The target is a pentatricopeptide repeat-containing protein from rosids.

Target sequence: MLPLGALLNACHIHGNLELGKQIGKILIQVDPGHGGRYIHLASIHAAAGEWNQAARVRRQMKEQEFQNFQGAV

Starting minibinder sequence: MSKEEMKEIAREILEEVEEMLREIDRGEADLDESIEIIEEQLRKVSSIDYDSIDVHMLKSAYRLFAANPEPLDLDDIRSFLKYAREIFRDILER

Predicted structure:
Amino acid sequence: MLPLGALLNACHIHGNLELGKQIGKILIQVDPGHGGRYIHLASIHAAAGEWNQAARVRRQMKEQEFQNFQGAV
Amino acid sequence: MSKEEMKEIAREILEEVEEMLREIDRGEADLDESIEIIEEQLRKVSSIDYDSIDVHMLKSAYRLFAANPEPLDLDDIRSFLKYAREIFRDILER
């Protein structure tokens, strides 16, 4: 768990965007309530010029926030 | 900067983004002109002094677009502007 977050950061820094996308998807599956992981994955897509995919990840983040709000009520 | 001041800036840029998207869809947009307008939008967005997730993501989007050496065509511009438009709309809606 812990090394995956550090690896994602390293992939972003070193420009290995394909590996970063794979790891980002795994991190979201493991903990879908962690908003920072959506922000990182969207940033990786944006850095790759994949704006439609960045938008999709951002919408997933908003959808998860709504589910968390409903669960808390 | 107050939330109202931030929203005024966001509203002005959003209106510009929406017109740019209409021009692209009508086949009337120029690539170089669109890039110049986006660079000015980056400067305006960078001046926003407001701490929220949406503002942070908006700044990141413009910075990453500007840092990308290959916004190759108007489809790339269109995709970026659609992403930014959604963030601006969220800012204005909260």
């Amino acid at each position: 768990m812990l090394p995956l977050g550090a690896l994602l950061n390293a992939c972003h820094i070193h420009g290995n965007l394909e590996l970063g996308k794979q790891i980002g998807k795994i991190l979201i599956q493991v903990d879908p309530g962690h908003g920072g992981r959506y922000i990182h994955l969207a940033s990786i897509h944006a850095a790759a010029g994949e704006w439609n995919q960045a938008a999709r990840v951002r919408r997933q983040m908003k959808e998860q926030e709504f589910q968390n709000f409903q669960g808390a009520v | 900067m107050s939330k109202e001041e931030m929203k005024e800036i966001a509203r002005e840029i959003l209106e510009e983004v929406e017109e740019m998207l209409r021009e692209i869809d009508r086949g009337e947009a120029d690539l170089d002109e669109s890039i110049e307008i986006i660079e000015e939008q980056l400067r305006k967005v960078s001046s926003i002094d407001y701490d929220s997730i949406d503002v942070h993501m908006l700044k990141s989007a413009y910075r990453l677009f500007a840092a990308n050496p290959e916004p190759l065509d108007l489809d790339d511009i269109r995709s970026f502007l659609k992403y930014a438009r959604e963030i601006f709309r969220d800012i204005l809606e909260r």

All structures here are computer models, and the effects on binding are predicted from them rather than measured.

The first step, Asp54→Tyr/Tyr83→Ile/Ile87→Glu in the binder, is predicted to impair binding severely. In the starting design, Asp54 on helix 3 forms a salt bridge with target Arg58, while Tyr83 and Ile87 on helix 4 pack against that same arginine. Disturbing its charged and nonpolar partners together is probably too much, though the variant cannot be placed reliably on the target. The starting design remains the current lead.

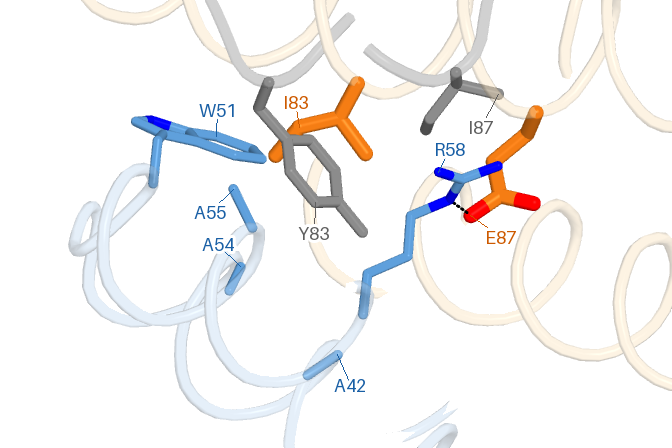
Tyr83→Ile/Ile87→Glu near target Trp51, Ala54, Ala55 and Arg58, with old side chains in gray, new ones in orange and target residues in blue. Only one of the repeated predictions is pictured each time, with dashes for its possible hydrogen bonds; the description keeps to bonds found in a majority of the models.

With Asn68→Glu/Tyr83→Phe, computed binding goes down. The binder's loop residue Asn68 only grazes target Ala47, Ala48 and Gly49, whereas its Tyr83 lies across target Trp51, Ala54, Ala55 and Arg58. Phenylalanine keeps the ring but lacks the hydroxyl. Without a dependable model of the complex, either that loss or the new loop charge could be responsible.

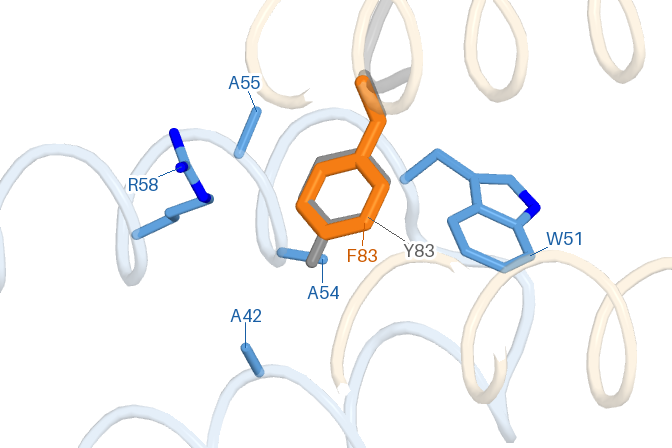
Tyr83→Phe beside target Trp51, Ala54, Ala55 and Arg58.

Ile53→Ser/Ala61→Val/Glu86→Gln greatly reduces predicted binding. The binder gives up the hydrophobic side chain resting on target Ile39 and the charge that pairs position 86 with target Arg59, while position 61 grows beside target Trp51. Any of these could hurt, and no clear binding mode emerges to tell them apart.

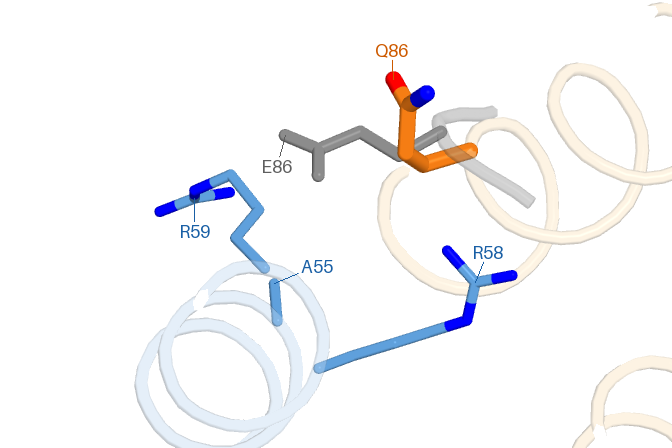
Glu86→Gln with target Ala55, Arg58 and Arg59.

Computed binding drops sharply for Leu64→Phe/Glu86→Val. On helix 3, the binder's Leu64 fits against target Ser43, Ala46 and Ala47, small residues whose close approach may leave little room for a ring. Valine at 86 cannot keep the salt bridge to target Arg59. Both explanations rest on the starting model, since this variant's placement is uncertain.

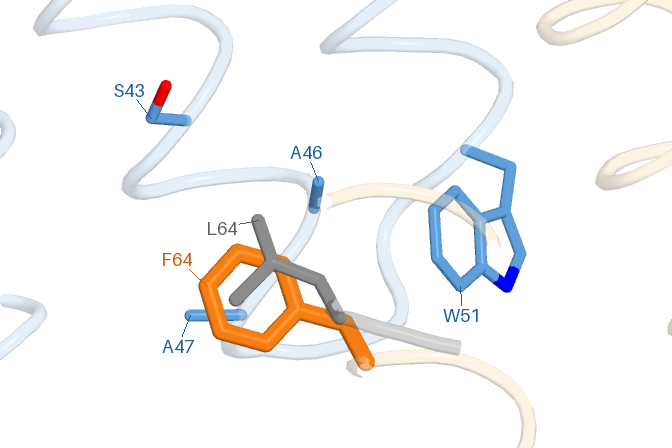
Leu64→Phe facing target Ser43, Ala46, Ala47 and Trp51.

The next step, Ile53→Val/Phe80→Leu, is predicted to impair binding strongly. In the current lead, Ile53 leans on target Ile39 and Phe80 on target Trp51. Both replacements are hydrophobic but smaller, and the complex is no longer well defined, suggesting that reach or shape matters at one or both sites.

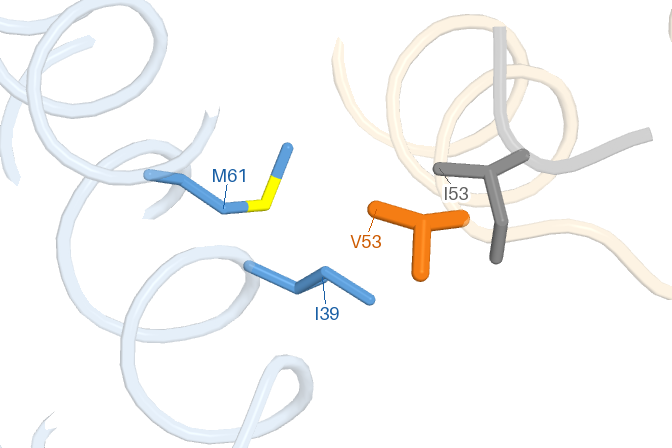
Ile53→Val near target Ile39 and Met61.

For Ala61→Leu/Asp76→Ser/Ser79→Arg, predicted binding is much reduced. All three binder positions border target Trp51, with Ser79 packed against it and the others in light contact. Leucine and arginine may crowd the indole, although there is no trustworthy model of the bound variant to confirm it.

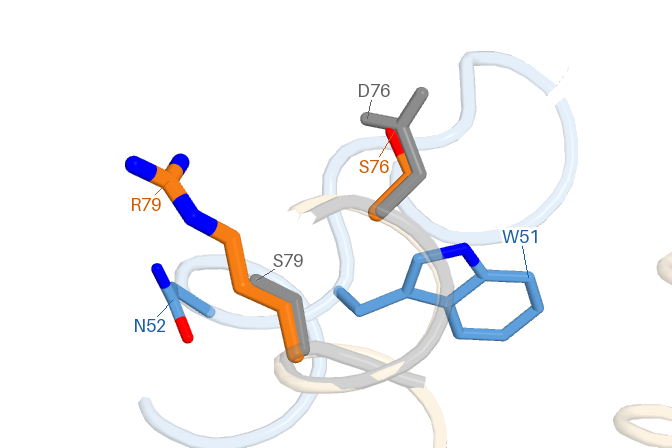
Ser79→Arg/Asp76→Ser near target Trp51 and Asn52, with the variant superimposed on the earlier design's pose.

Asp54→Glu/Ala61→Phe/Ile87→Gln sends computed binding far down. Around target Arg58, the binder's acid lengthens and a hydrophobic neighbor turns polar, while a bulky ring replaces the methyl beside target Trp51. The variant finds no convincing orientation, so the cost cannot be assigned to one substitution.

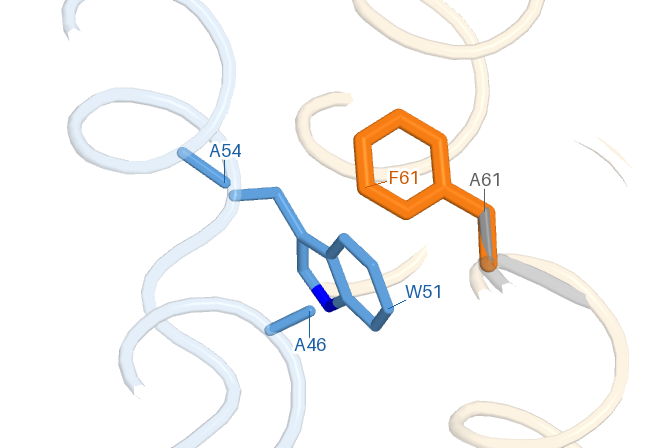
Ala61→Phe near target Ala46, Trp51 and Ala54, with the variant overlaid on the earlier design's pose.

With Ala61→Ile/Asn68→His, predicted binding falls steeply. Both original binder residues merely brush the target, at Trp51 and at Ala47 through Gly49 respectively, and again the new complex is poorly defined. Every larger residue tried at binder position 61 has come with a large loss, which suggests tight space there, though none was tested alone.

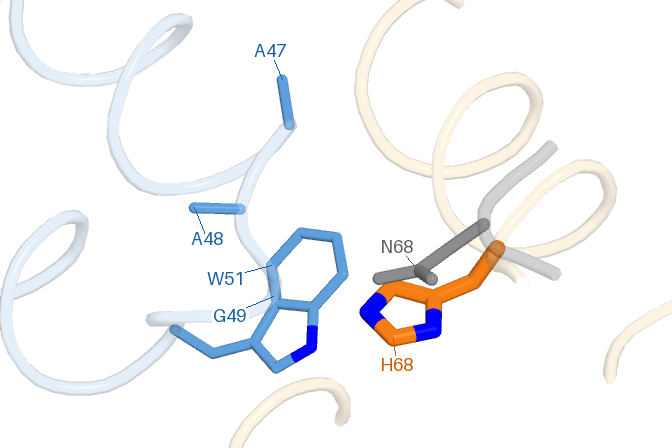
Asn68→His beside target Ala47, Ala48, Gly49 and Trp51.

Asp76→Asn/Ser79→Gly, both on helix 4, is predicted to improve binding. The binder's Gly79 only skims target Trp51, where serine packed against it, and Asn76 lightly touches target Gly49 as well as Trp51. Farther along, binder Met57 gains contact with target Met61. Removing a charge and a little bulk beside the indole may let the helices settle more comfortably. Both substitutions carry forward in what is now the current lead.

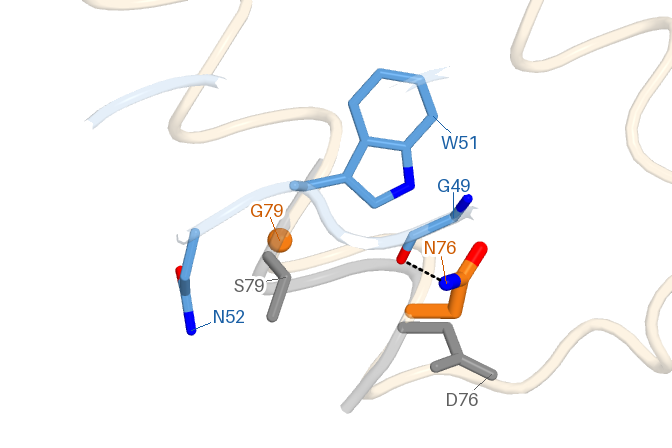
Ser79→Gly/Asp76→Asn with target Gly49, Trp51 and Asn52.

On that background, Ile53→Asp/Met57→Phe/Ser60→Val greatly reduces predicted binding. The binder's Phe57 keeps methionine's contacts with target Ile39, Arg58 and Met61 and adds Tyr38 and Ala42, while its Val60 presses on target Ser43, which serine only grazed. However, binder Asp53 puts a carboxylate against target Ile39 and near the like charge of target Glu65. That mismatch plausibly outweighs the added packing.

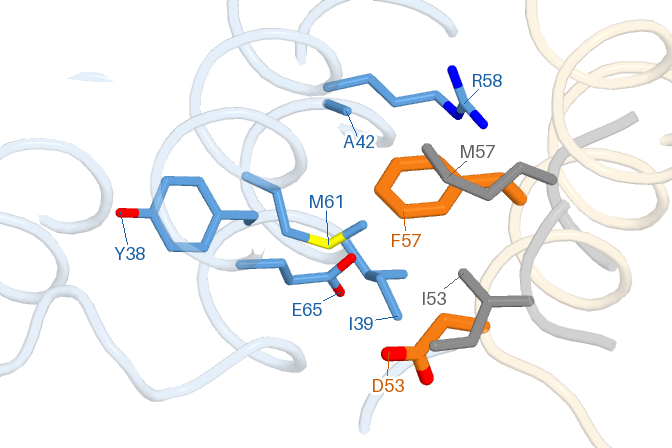
Met57→Phe/Ile53→Asp among target Tyr38, Ile39, Ala42, Arg58, Met61 and Glu65.

With Met57→Phe/Leu72→Lys/Leu74→Glu, computed binding goes up. The ring again reaches target Tyr38 and Ala42, now with its helix 3 neighbors intact. Binder Ile53 gains contact with target Gly35 and binder Ser60 hydrogen-bonds to target Ser43, although binder Leu64 loses target Ala47. Positions 72, in a binder loop, and 74, on helix 4, make no lasting target contact before or after, so Phe57 is the likeliest contributor, though it is not isolated. All three substitutions enter the current lead.

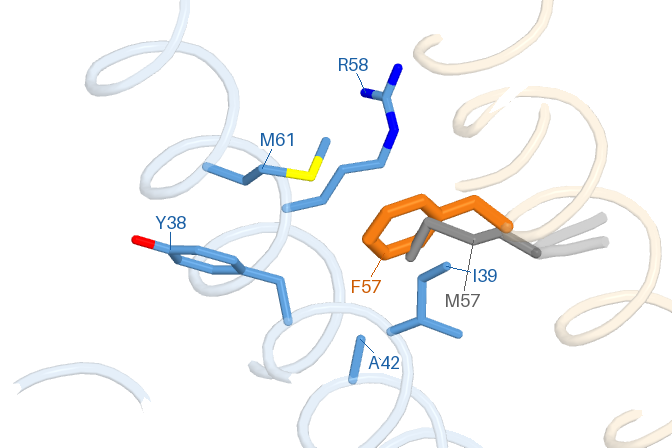
Met57→Phe against target Tyr38, Ile39, Ala42, Arg58 and Met61.

Ile87→Glu/Arg94→Lys is predicted to impair binding. The binder's Glu87 trades packing against target Arg58 for salt bridges with Arg58 and Lys62. At the binder's C terminus, lysine loses arginine's bridge to target Glu65, along with its unfavorable closeness to target Lys62. Other contacts shift both ways, with binder Phe57 leaving target Tyr38 and binder Asp90 replacing Asp54 as a partner of target Lys62. The new ion pairs apparently do not repay what is lost.

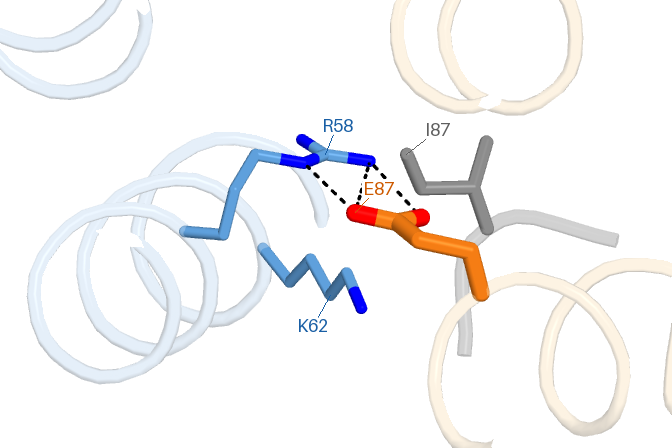
Ile87→Glu with target Arg58 and Lys62.

After Phe57→Glu/Glu74→Leu, predicted binding is sharply reduced. Binder position 74 returns to leucine and still makes no steady contact. The binder's Glu57 forms a salt bridge with target Arg58 and still meets Ile39, but gives up Tyr38, Ala42 and Met61. A carboxylate is costly to strip of water, and it probably suits this largely nonpolar patch poorly.

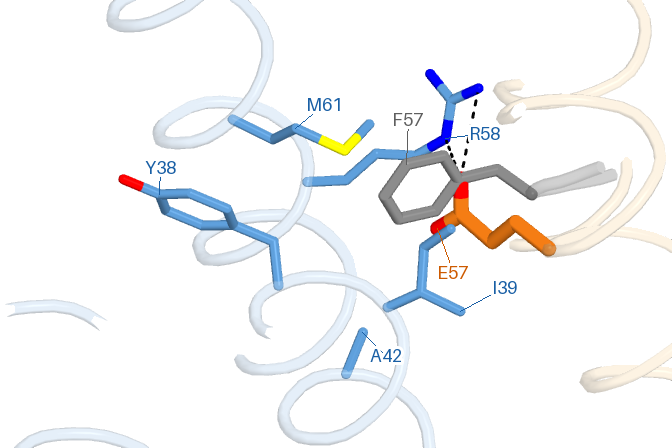
Phe57→Glu amid target Tyr38, Ile39, Ala42, Arg58 and Met61.

His56→Phe/Phe57→Tyr lowers computed binding. The binder's Phe56 packs against target Ile39, which histidine hardly reached, but its Tyr57 keeps only target Ile39, Arg58 and Met61, losing Tyr38 and Ala42. The hydroxyl may prevent the ring from seating as before, and new contacts from binder Leu64 and Glu86 do not appear to compensate.

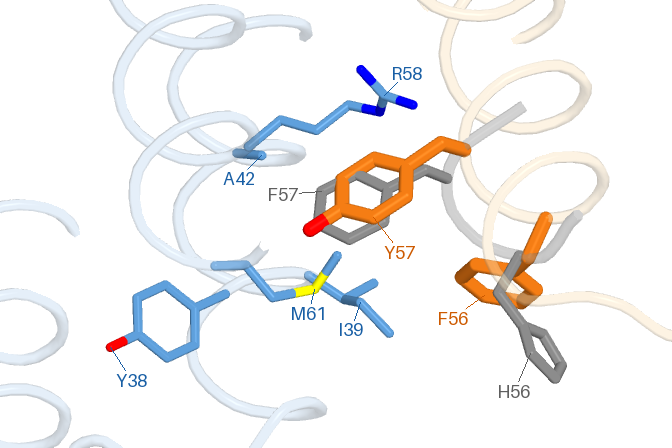
Phe57→Tyr/His56→Phe near target Tyr38, Ile39, Ala42, Arg58 and Met61.

For Asp54→Glu/Phe57→Ile, computed binding goes down a long way. Of the ring's target partners, isoleucine retains only Ile39. Binder Asp54 bridges target Arg58 and Lys62 in the current lead, yet glutamate scarcely contacts Arg58 despite carrying the same charge, so side-chain length may matter. The hydrogen bond from binder Ser60 to target Ser43 also disappears.

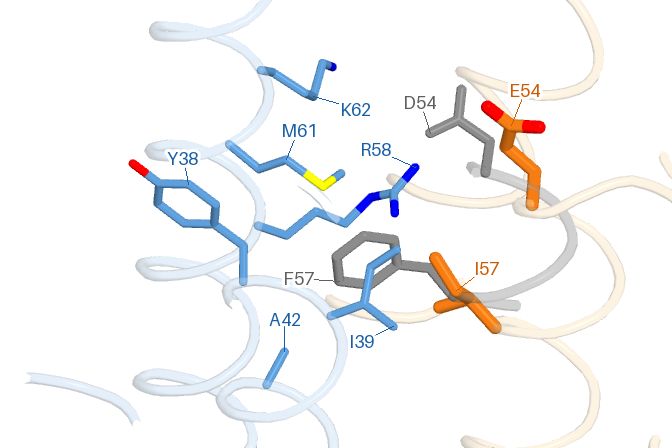
Phe57→Ile/Asp54→Glu with target Tyr38, Ile39, Ala42, Arg58, Met61 and Lys62.

Asp54→Ser/Phe57→Ile is predicted to impair binding heavily. The binder's Ser54 has no stable partner in place of the salt bridges, and its Ile57 again meets only target Ile39. Binder Ile53 also lifts away from target Gly35, Ile39 and Met61, as though this end of helix 3 has lost its anchor.

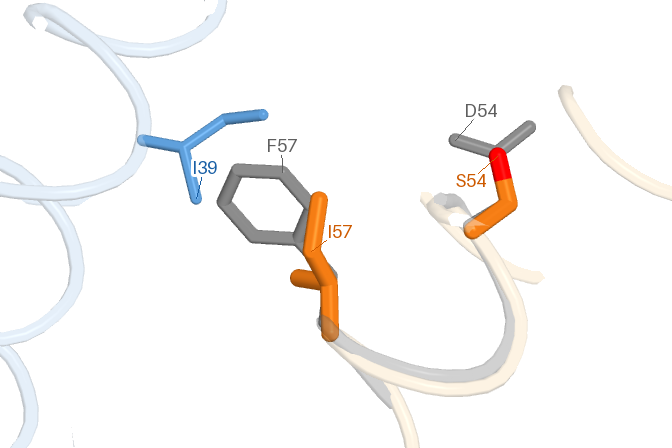
Phe57→Ile/Asp54→Ser near target Ile39, with the old binder superimposed on the new pose.

The best design overall therefore carries Met57→Phe/Leu72→Lys/Leu74→Glu/Asp76→Asn/Ser79→Gly. Its predicted binding is greatly improved over the start, and its interface is modelled with moderate confidence.

Final sequence: MSKEEMKEIAREILEEVEEMLREIDRGEADLDESIEIIEEQLRKVSSIDYDSIDVHFLKSAYRLFAANPEPKDEDNIRGFLKYAREIFRDILER

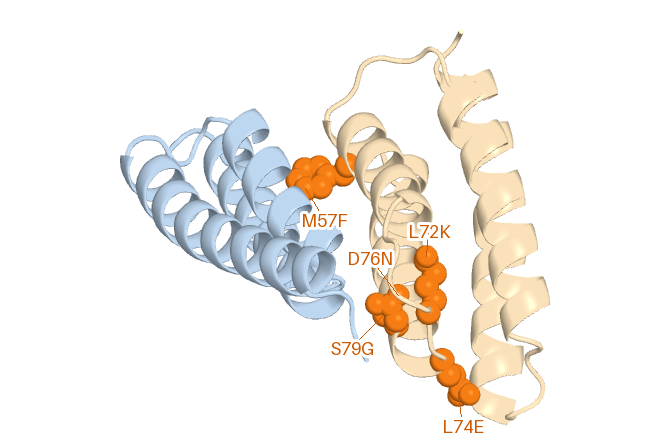
The whole final complex, with the target in pale blue, the binder in pale orange and side chains that differ from the start as orange spheres.

The predictions favor a binder whose helices 3 and 4 present a closely fitted hydrophobic face edged with acids. On helix 3, that means phenylalanine at 57, spanning target Tyr38, Ile39, Ala42, Arg58 and Met61, flanked by binder Ile53 and Leu64, with Ser60 hydrogen-bonding to target Ser43. Target Trp51 seems best served by aromatics at binder positions 65, 80 and 83, small residues at 61 and 79, and a neutral Asn76, which in the final model hydrogen-bonds to the backbone of target Gly49. The target's basic Arg58, Arg59 and Lys62 are met by binder Asp54, Glu86 and Asp90, while binder Tyr83 and Ile87 pack along target Arg58.

Because the substitutions came in groups, preferences at single positions remain inferences. With that caution, the predictions argue against extra bulk beside target Trp51, smaller or polar residues at binder position 53, replacing Asp54, Phe57 or Glu86, and trading hydrophobic packing at 57 or 87 for another salt bridge.